# Reading a minibinder's interface with an endospore appendage protein

The binder covers an exposed strand, neighbouring side chains and the chain's tail on its target, the endospore appendages core domain-containing protein from Bacillaceae. This 79-residue minibinder pairs its second strand with the target's strand and lays its first helix alongside.

Target sequence: MCGSKGNGCCCCPNAMIFQEELCGNFGDIDQVVWTAPAVNDYIQGTFEVFNAGPNPVAFAVQNGGPNFTVPAGNSQTISVNNPTVLGIVSTGSTGKWCITLYKRVFG

Starting binder: NNDPGYIVIAKLPVTFSNGQTTRLTLVAPGPPSAAQKERYRRIFEERKARTEAKPEYSEADKREFSRKADEVIASVERQ

Predicted structure:
């Protein structure tokens, strides 16, 4: 049997990777822009926020640690294991967010 | 990603009328087994349901997403 963790089970080297890329824009509003459909559904995600300005923008990824601040005209990218939520806090700024998510598919 | 030894099994690129974009890509080290094909079908069916539930997408966008997803499912099943 493959797929059991740690105790005498082999890895499943032929697992497939499902990748999902999502992009959108944000404006002068605090919002959750992405929520995982289930806890631990995605094994990893990369979260990029570009702030077109004029004010600093904050974002947080649940399971990704504390909030991150993106200065005007800059981007910030973080990678998070088992991500569940991307939230953006923007007062007076616009920008773009992009997410790349990975799921292993065992079969 | 340019990792040698993986092939692209399926791609589903969509641009929504609200300016959002999504690209779903399934890669594998080789052609899928029958069991893997069934699992991939379920993944795309679930993605259709999630897209249909989102209020930010127009009804035309939802229909187009579902049409493209069905084409991808059929393509995977032929492999």
């Amino acid at each position: 049997m493959c797929g059991s963790k740690g105790n005498g089970c082999c890895c499943c080297p032929n697992a497939m990777i499902f990748q999902e890329e999502l992009c959108g824009n944000f404006g002068d509003i605090d919002q959750v822009v992405w929520t995982a459909p289930a806890v631990n559904d995605y094994i990893q995600g990369t979260f990029e926020v570009f702030n077109a300005g004029p004010n600093p923008v904050a974002f947080a990824v649940q399971n990704g640690g504390p909030n991150f601040t993106v200065p005007a005209g800059n981007s910030q990218t973080i990678s998070v294991n088992n991500p569940t939520v991307l939230g953006i806090v923007s007062t007076g700024s616009t920008g773009k967010w992009c997410i790349t998510l990975y799921k292993r598919v065992f079969g | 990603n340019n990792d040698p030894g993986y092939i692209v099994i399926a791609k589903l690129p969509v641009t929504f009328s609200n300016g959002q974009t999504t690209r779903l890509t399934l890669v594998a080290p080789g052609p899928p087994s029958a069991a893997q094909k069934e699992r991939y079908r379920r993944i795309f069916e679930e993605r259709k349901a999630r897209t249909e539930a989102k209020p930010e997408y127009s009804e035309a966008d939802k229909r187009e997403f579902s049409r493209k997803a069905d084409e991808v499912i059929a393509s995977v099943e032929r492999q």

All structures and binding effects here are computed predictions, not measurements. Each step modifies the template, meaning the best design so far. Residues belong to the binder unless marked as the target's.

## Step 1: Y6I and T25Y

Loop residue Y6 grazes target A15, while strand residue T25 pairs backbones with target Q19. Should Y6I with T25Y be considered a gain-of-binding variant?

Prediction: No, it loses binding. Y25 keeps the pairing and adds packing against target Q19, but I6 makes no lasting contact and P29 leaves target N14. Those losses may outweigh the gains.

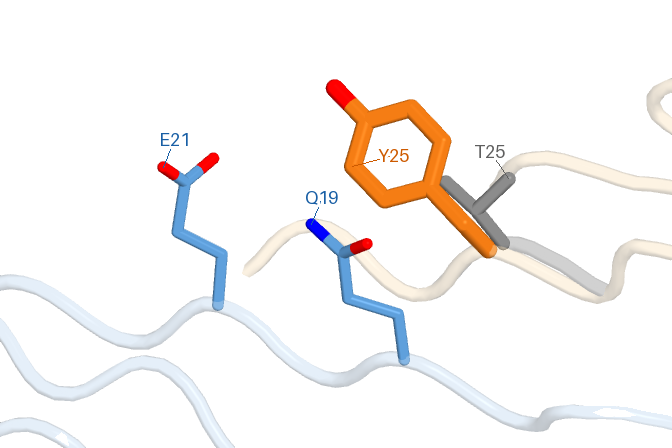
T25Y near target Q19 and E21, with the old side chain gray, the new one orange and target residues blue. Only one of the repeated predictions is pictured each time, with dashes for its possible hydrogen bonds; some don't hold up in repeat predictions, and the text doesn't count them.

## Step 2: R39W

Helix residue R39 rests against target V105 and F106, hydrogen-bonding to the latter's backbone. How does R39W rate as a modification to binding?

Prediction: Very harmful, most likely. The binder has no reliable placement. A bulky, rigid indole may fit poorly beside the target's tail.

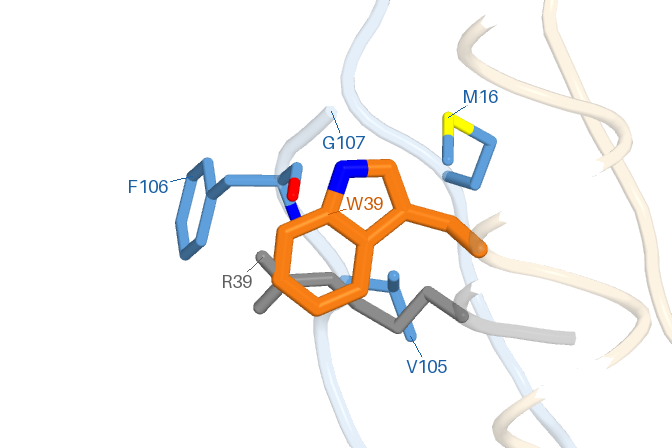
R39W near target M16, V105, F106 and G107.

## Step 3: Q20F and Q36K

Strand residue Q20 brushes target C23, G24 and W97, and helix residue Q36 leans on target M16. With Q20F and Q36K, would this become a poorer binder?

Prediction: Yes, a poorer one. F20 settles against target G24 and W97, and K36 hydrogen-bonds to the backbone of target N14. Positions 36 and 28 both lose target M16, a possible cost even though L26 now reaches it.

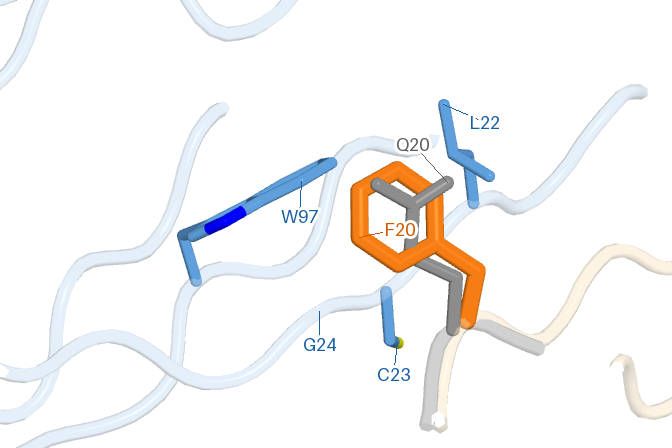
Q20F near target L22, C23, G24 and W97.

## Step 4: R47L

Helix residue R47 forms a salt bridge with target E20. Should R47L count as a gain-of-binding variant?

Prediction: No, binding is neutral. Leucine lies against target F18, so hydrophobic packing may compensate for the lost charge pair. The template stays unchanged.

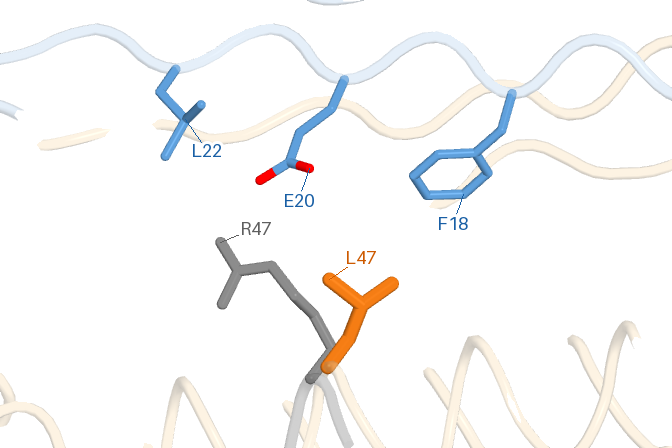
R47L near target F18, E20 and L22.

## Step 5: R23P and R47K

Strand residue R23 holds target E21 through backbone pairing, packing and a salt bridge, while R47 bridges to target E20. How do R23P and R47K rate together?

Prediction: Very harmful, most likely. No dependable bound arrangement emerges. Lysine preserves the charge, so suspicion falls on proline, which lacks the amide hydrogen used in strand pairing.

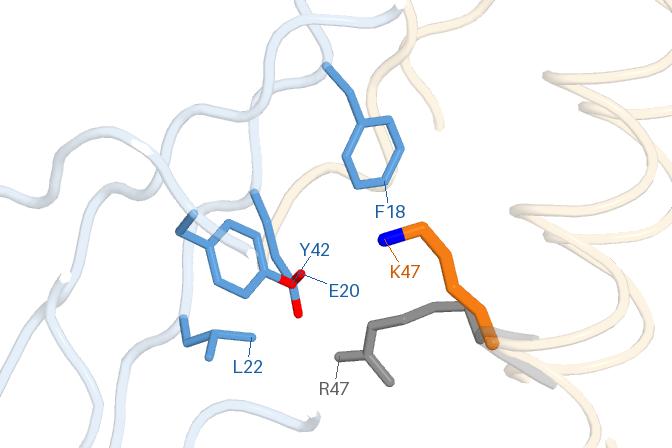
R47K, overlaid on the template's pose, near target F18, E20, L22 and Y42.

## Step 6: R23M and L26R

R23 engages target E21, and L26, on the same strand, sits against target F18. Would R23M and L26R make this a poorer binder?

Prediction: Yes, a far poorer one. The binder's position becomes uncertain. Methionine cannot form a salt bridge, and arginine may bury a charge in a hydrophobic patch, plausibly the greater cost.

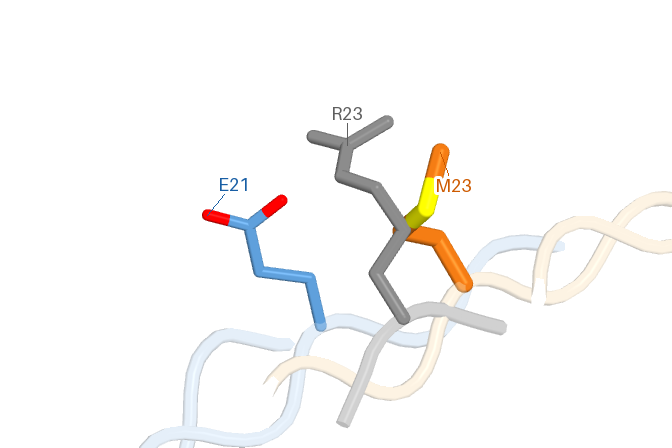
R23M near target E21.

## Step 7: R47N and R50M

R47 pairs with target E20. Further along the helix, R50 touches target P37 and lies near the like charge of target K103. Is R47N with R50M a gain-of-binding variant?

Prediction: No, it loses binding heavily. The complex cannot be modelled with confidence. Removing both arginines may leave target E20 without a partner, and asparagine offers little hydrophobic packing in return.

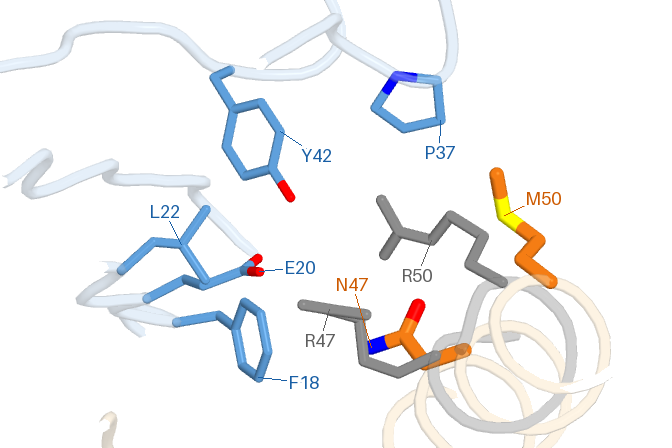
R47N and R50M, overlaid on the template's pose, near target F18, E20 and P37.

## Step 8: V27P

Strand residue V27 meets target I17 through both backbone hydrogen bonding and packing. How does V27P rate?

Prediction: Very harmful, most likely. No convincing binding position remains. Proline probably disrupts the strand pairing, since its backbone nitrogen cannot donate a hydrogen bond.

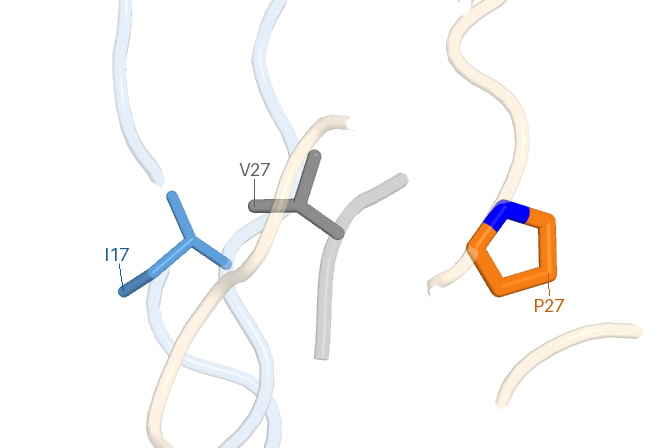
V27P, overlaid on the template's pose, near target I17.

## Step 9: D3F and R39A

Loop residue D3 has no stable target contact, whereas R39 engages target V105 and F106. Suppose D3F and R39A were present: would this be a poorer binder?

Prediction: No, a better one. Both substitutions enter the template. F3 nestles against target I17 and Y102, A39 only skims the target, and A35 reaches target G107. The new aromatic packing, extra room for the target's tail, or both may be responsible.

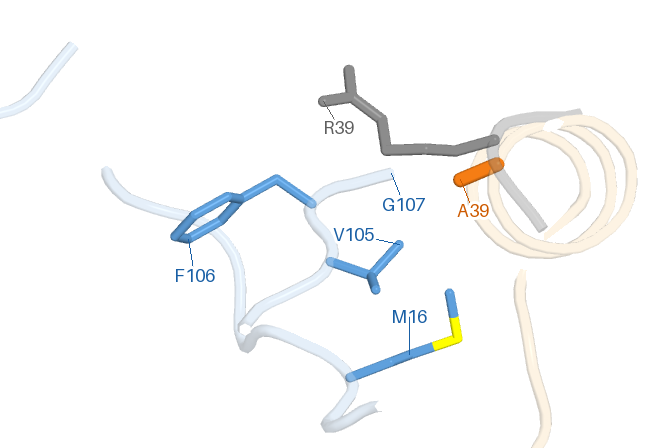
R39A near target M16, V105, F106 and G107.

## Step 10: T21E and A35Y

Strand residue T21 pairs backbones with target C23, and helix residue A35 sits against target G107. Should T21E with A35Y be considered a gain-of-binding variant?

Prediction: No, it loses binding. The pairing survives, but Y35 hardly meets target G107. Tyrosine may be too large here, or glutamate may suit this strand less well than threonine.

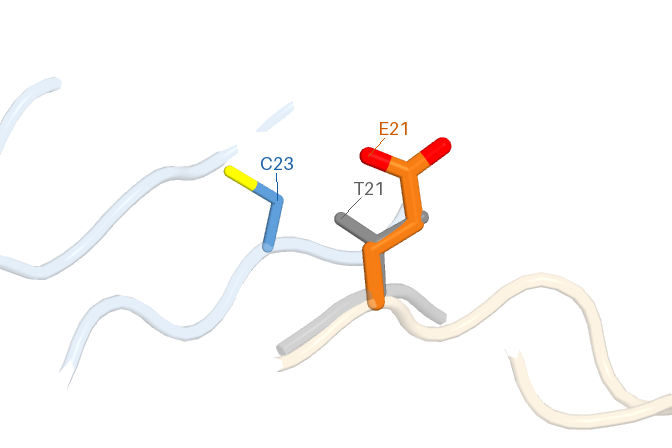
T21E near target C23.

## Step 11: V14M and I43L

V14, in the first strand, makes no lasting target contact, while helix residue I43 touches target F18 and V105. How do V14M and I43L rate?

Prediction: Beneficial, most likely. Both join the template. M14 stays off the interface, L43 keeps only target F18, and R47 now also meets that ring. Packing around it may improve, but the contacts do not clearly explain the gain.

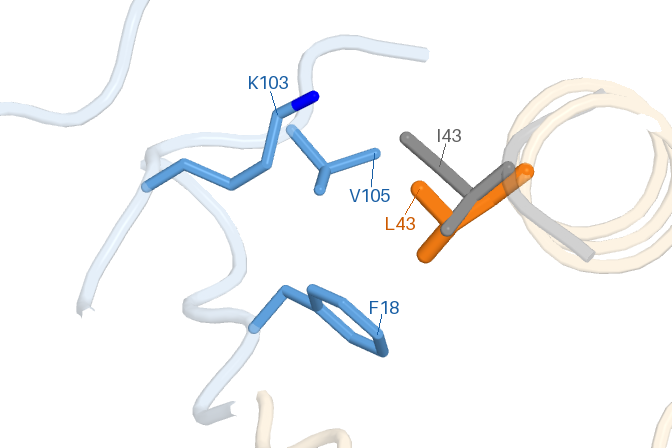
I43L near target F18, K103 and V105.

## Step 12: Y40A

Helix residue Y40 rests on target M16. Would Y40A make this a poorer binder?

Prediction: No, a better one. Y40A is carried forward, although alanine scarcely reaches target M16. No added contact explains this; perhaps removing the ring relieves crowding around the methionine.

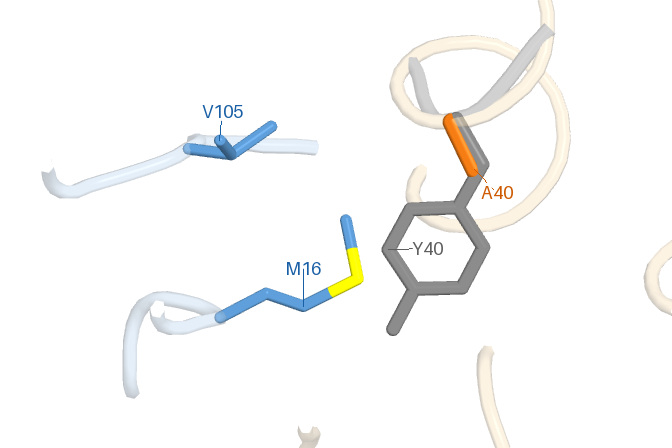
Y40A near target M16 and V105.

## Step 13: V27F and P29A

V27 pairs with and packs against target I17, and loop residue P29 touches target N14. Is V27F with P29A a gain-of-binding variant?

Prediction: No, binding is neutral. Those contacts persist, F27 also reaches target Q19, and Y6 hydrogen-bonds to the backbone of target A15. Backbone pairing seems to matter more than side-chain size at position 27. The template stands.

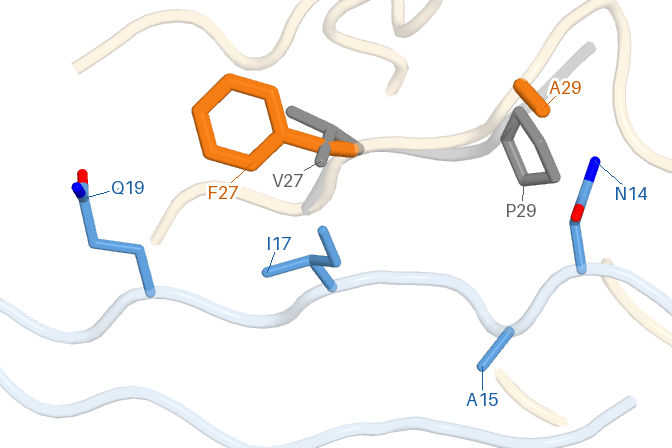
V27F and P29A near target N14, A15, I17 and Q19.

## Step 14: G30S and A35S

Loop residue G30 has no regular target partner, while A35 touches target G107. How do G30S and A35S rate?

Prediction: Neutral, most likely. S30 stays unengaged and S35 keeps the contact, probably because serine is nearly as small as alanine. Neither is retained.

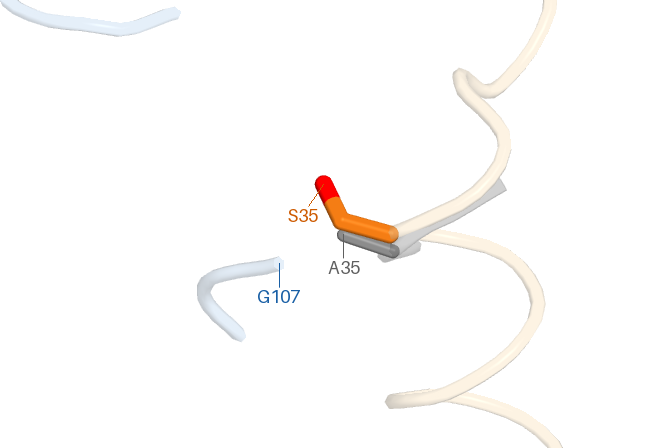
A35S near target G107.

## Step 15: R23S and V27R

In this template, R23 and V27 pair with and lie against target E21 and I17, respectively. With R23S and V27R, would this become a poorer binder?

Prediction: No, about as good as before. Both positions lose their packing but keep their backbone bonds, and R27 hydrogen-bonds to target Q19. These side chains appear replaceable while the pairing holds. The template is unchanged.

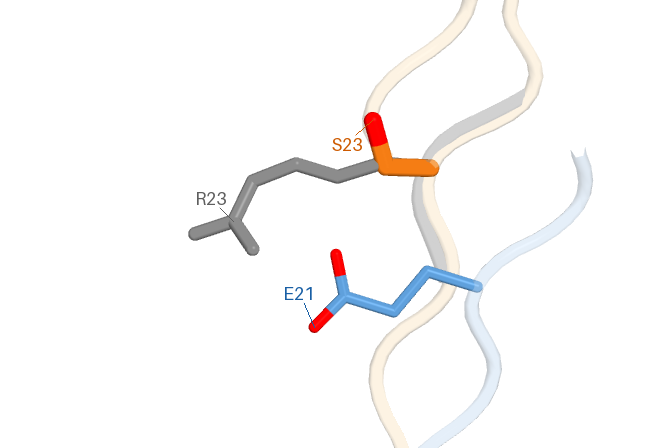
R23S near target E21.

## Step 16: T25I and R47L

T25 pairs backbones with target Q19, and R47 bridges to target E20. Should T25I with R47L count as a gain-of-binding variant?

Prediction: No, binding is neutral. I25 keeps the pairing and L47 rests on target F18. R50 leaves target P37 to form a salt bridge with target E20, apparently standing in for R47. Neither substitution is kept.

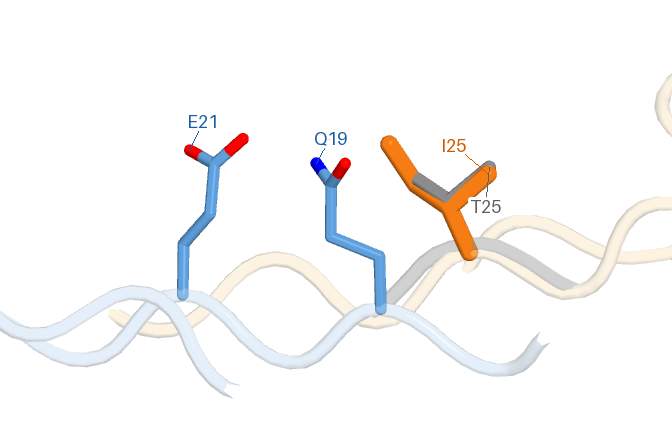
T25I near target Q19 and E21.

## Step 17: R47L and K54L

R47 again starts paired with target E20, while loop residue K54 has no persistent target contact. How do R47L and K54L rate?

Prediction: Neutral, most likely. L54 remains off the interface, L47 meets target F18, and R50 again takes over the salt bridge, which may explain the even trade. The template stands.

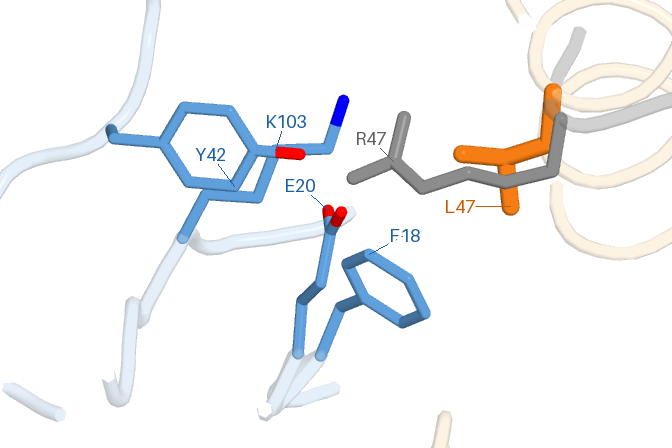
R47L near target F18, E20, Y42 and K103.

## The design with D3F, V14M, R39A, Y40A and I43L

The best design is the template from step 12, predicted to bind far better than the start through a confidently modelled interface.

Final binder: NNFPGYIVIAKLPMTFSNGQTTRLTLVAPGPPSAAQKEAARRLFEERKARTEAKPEYSEADKREFSRKADEVIASVERQ

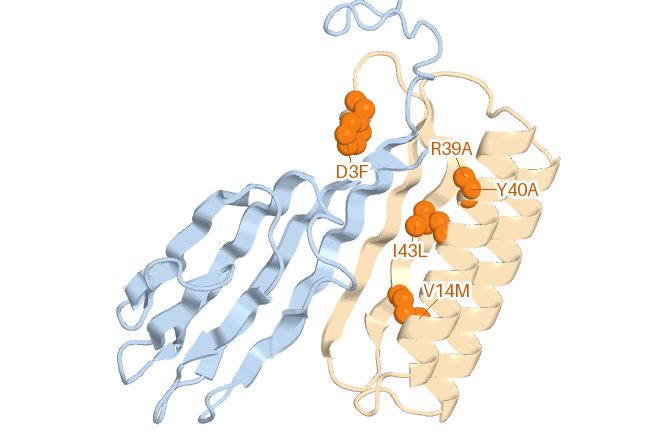
The final complex, with the target pale blue, the binder pale orange and side chains that differ from the start as orange spheres.

## What this target wants from a binder

The predictions favor an unbroken strand, with binder positions 21, 23, 25 and 27 pairing with target C23, E21, Q19 and I17. Positions 23 and 27 accept varied side chains, but proline is best avoided at both.

They also favor hydrophobic cover: L24, L26 and L43 on target F18, with L26, A28 and the side chain of Q36 around target M16. F3 extends that cover to target I17 and Y102, although its predicted benefit is seen only alongside R39A. Variants placing a positive charge at 26 or 36 fare worse, each with a second substitution present.

On the helix, the predictions favor small residues at 35, 39 and 40 over bulky aromatics. Finally, they favor keeping an arginine within reach of target E20: leucine is tolerated at 47 while R50 remains, but replacing both arginines looks risky.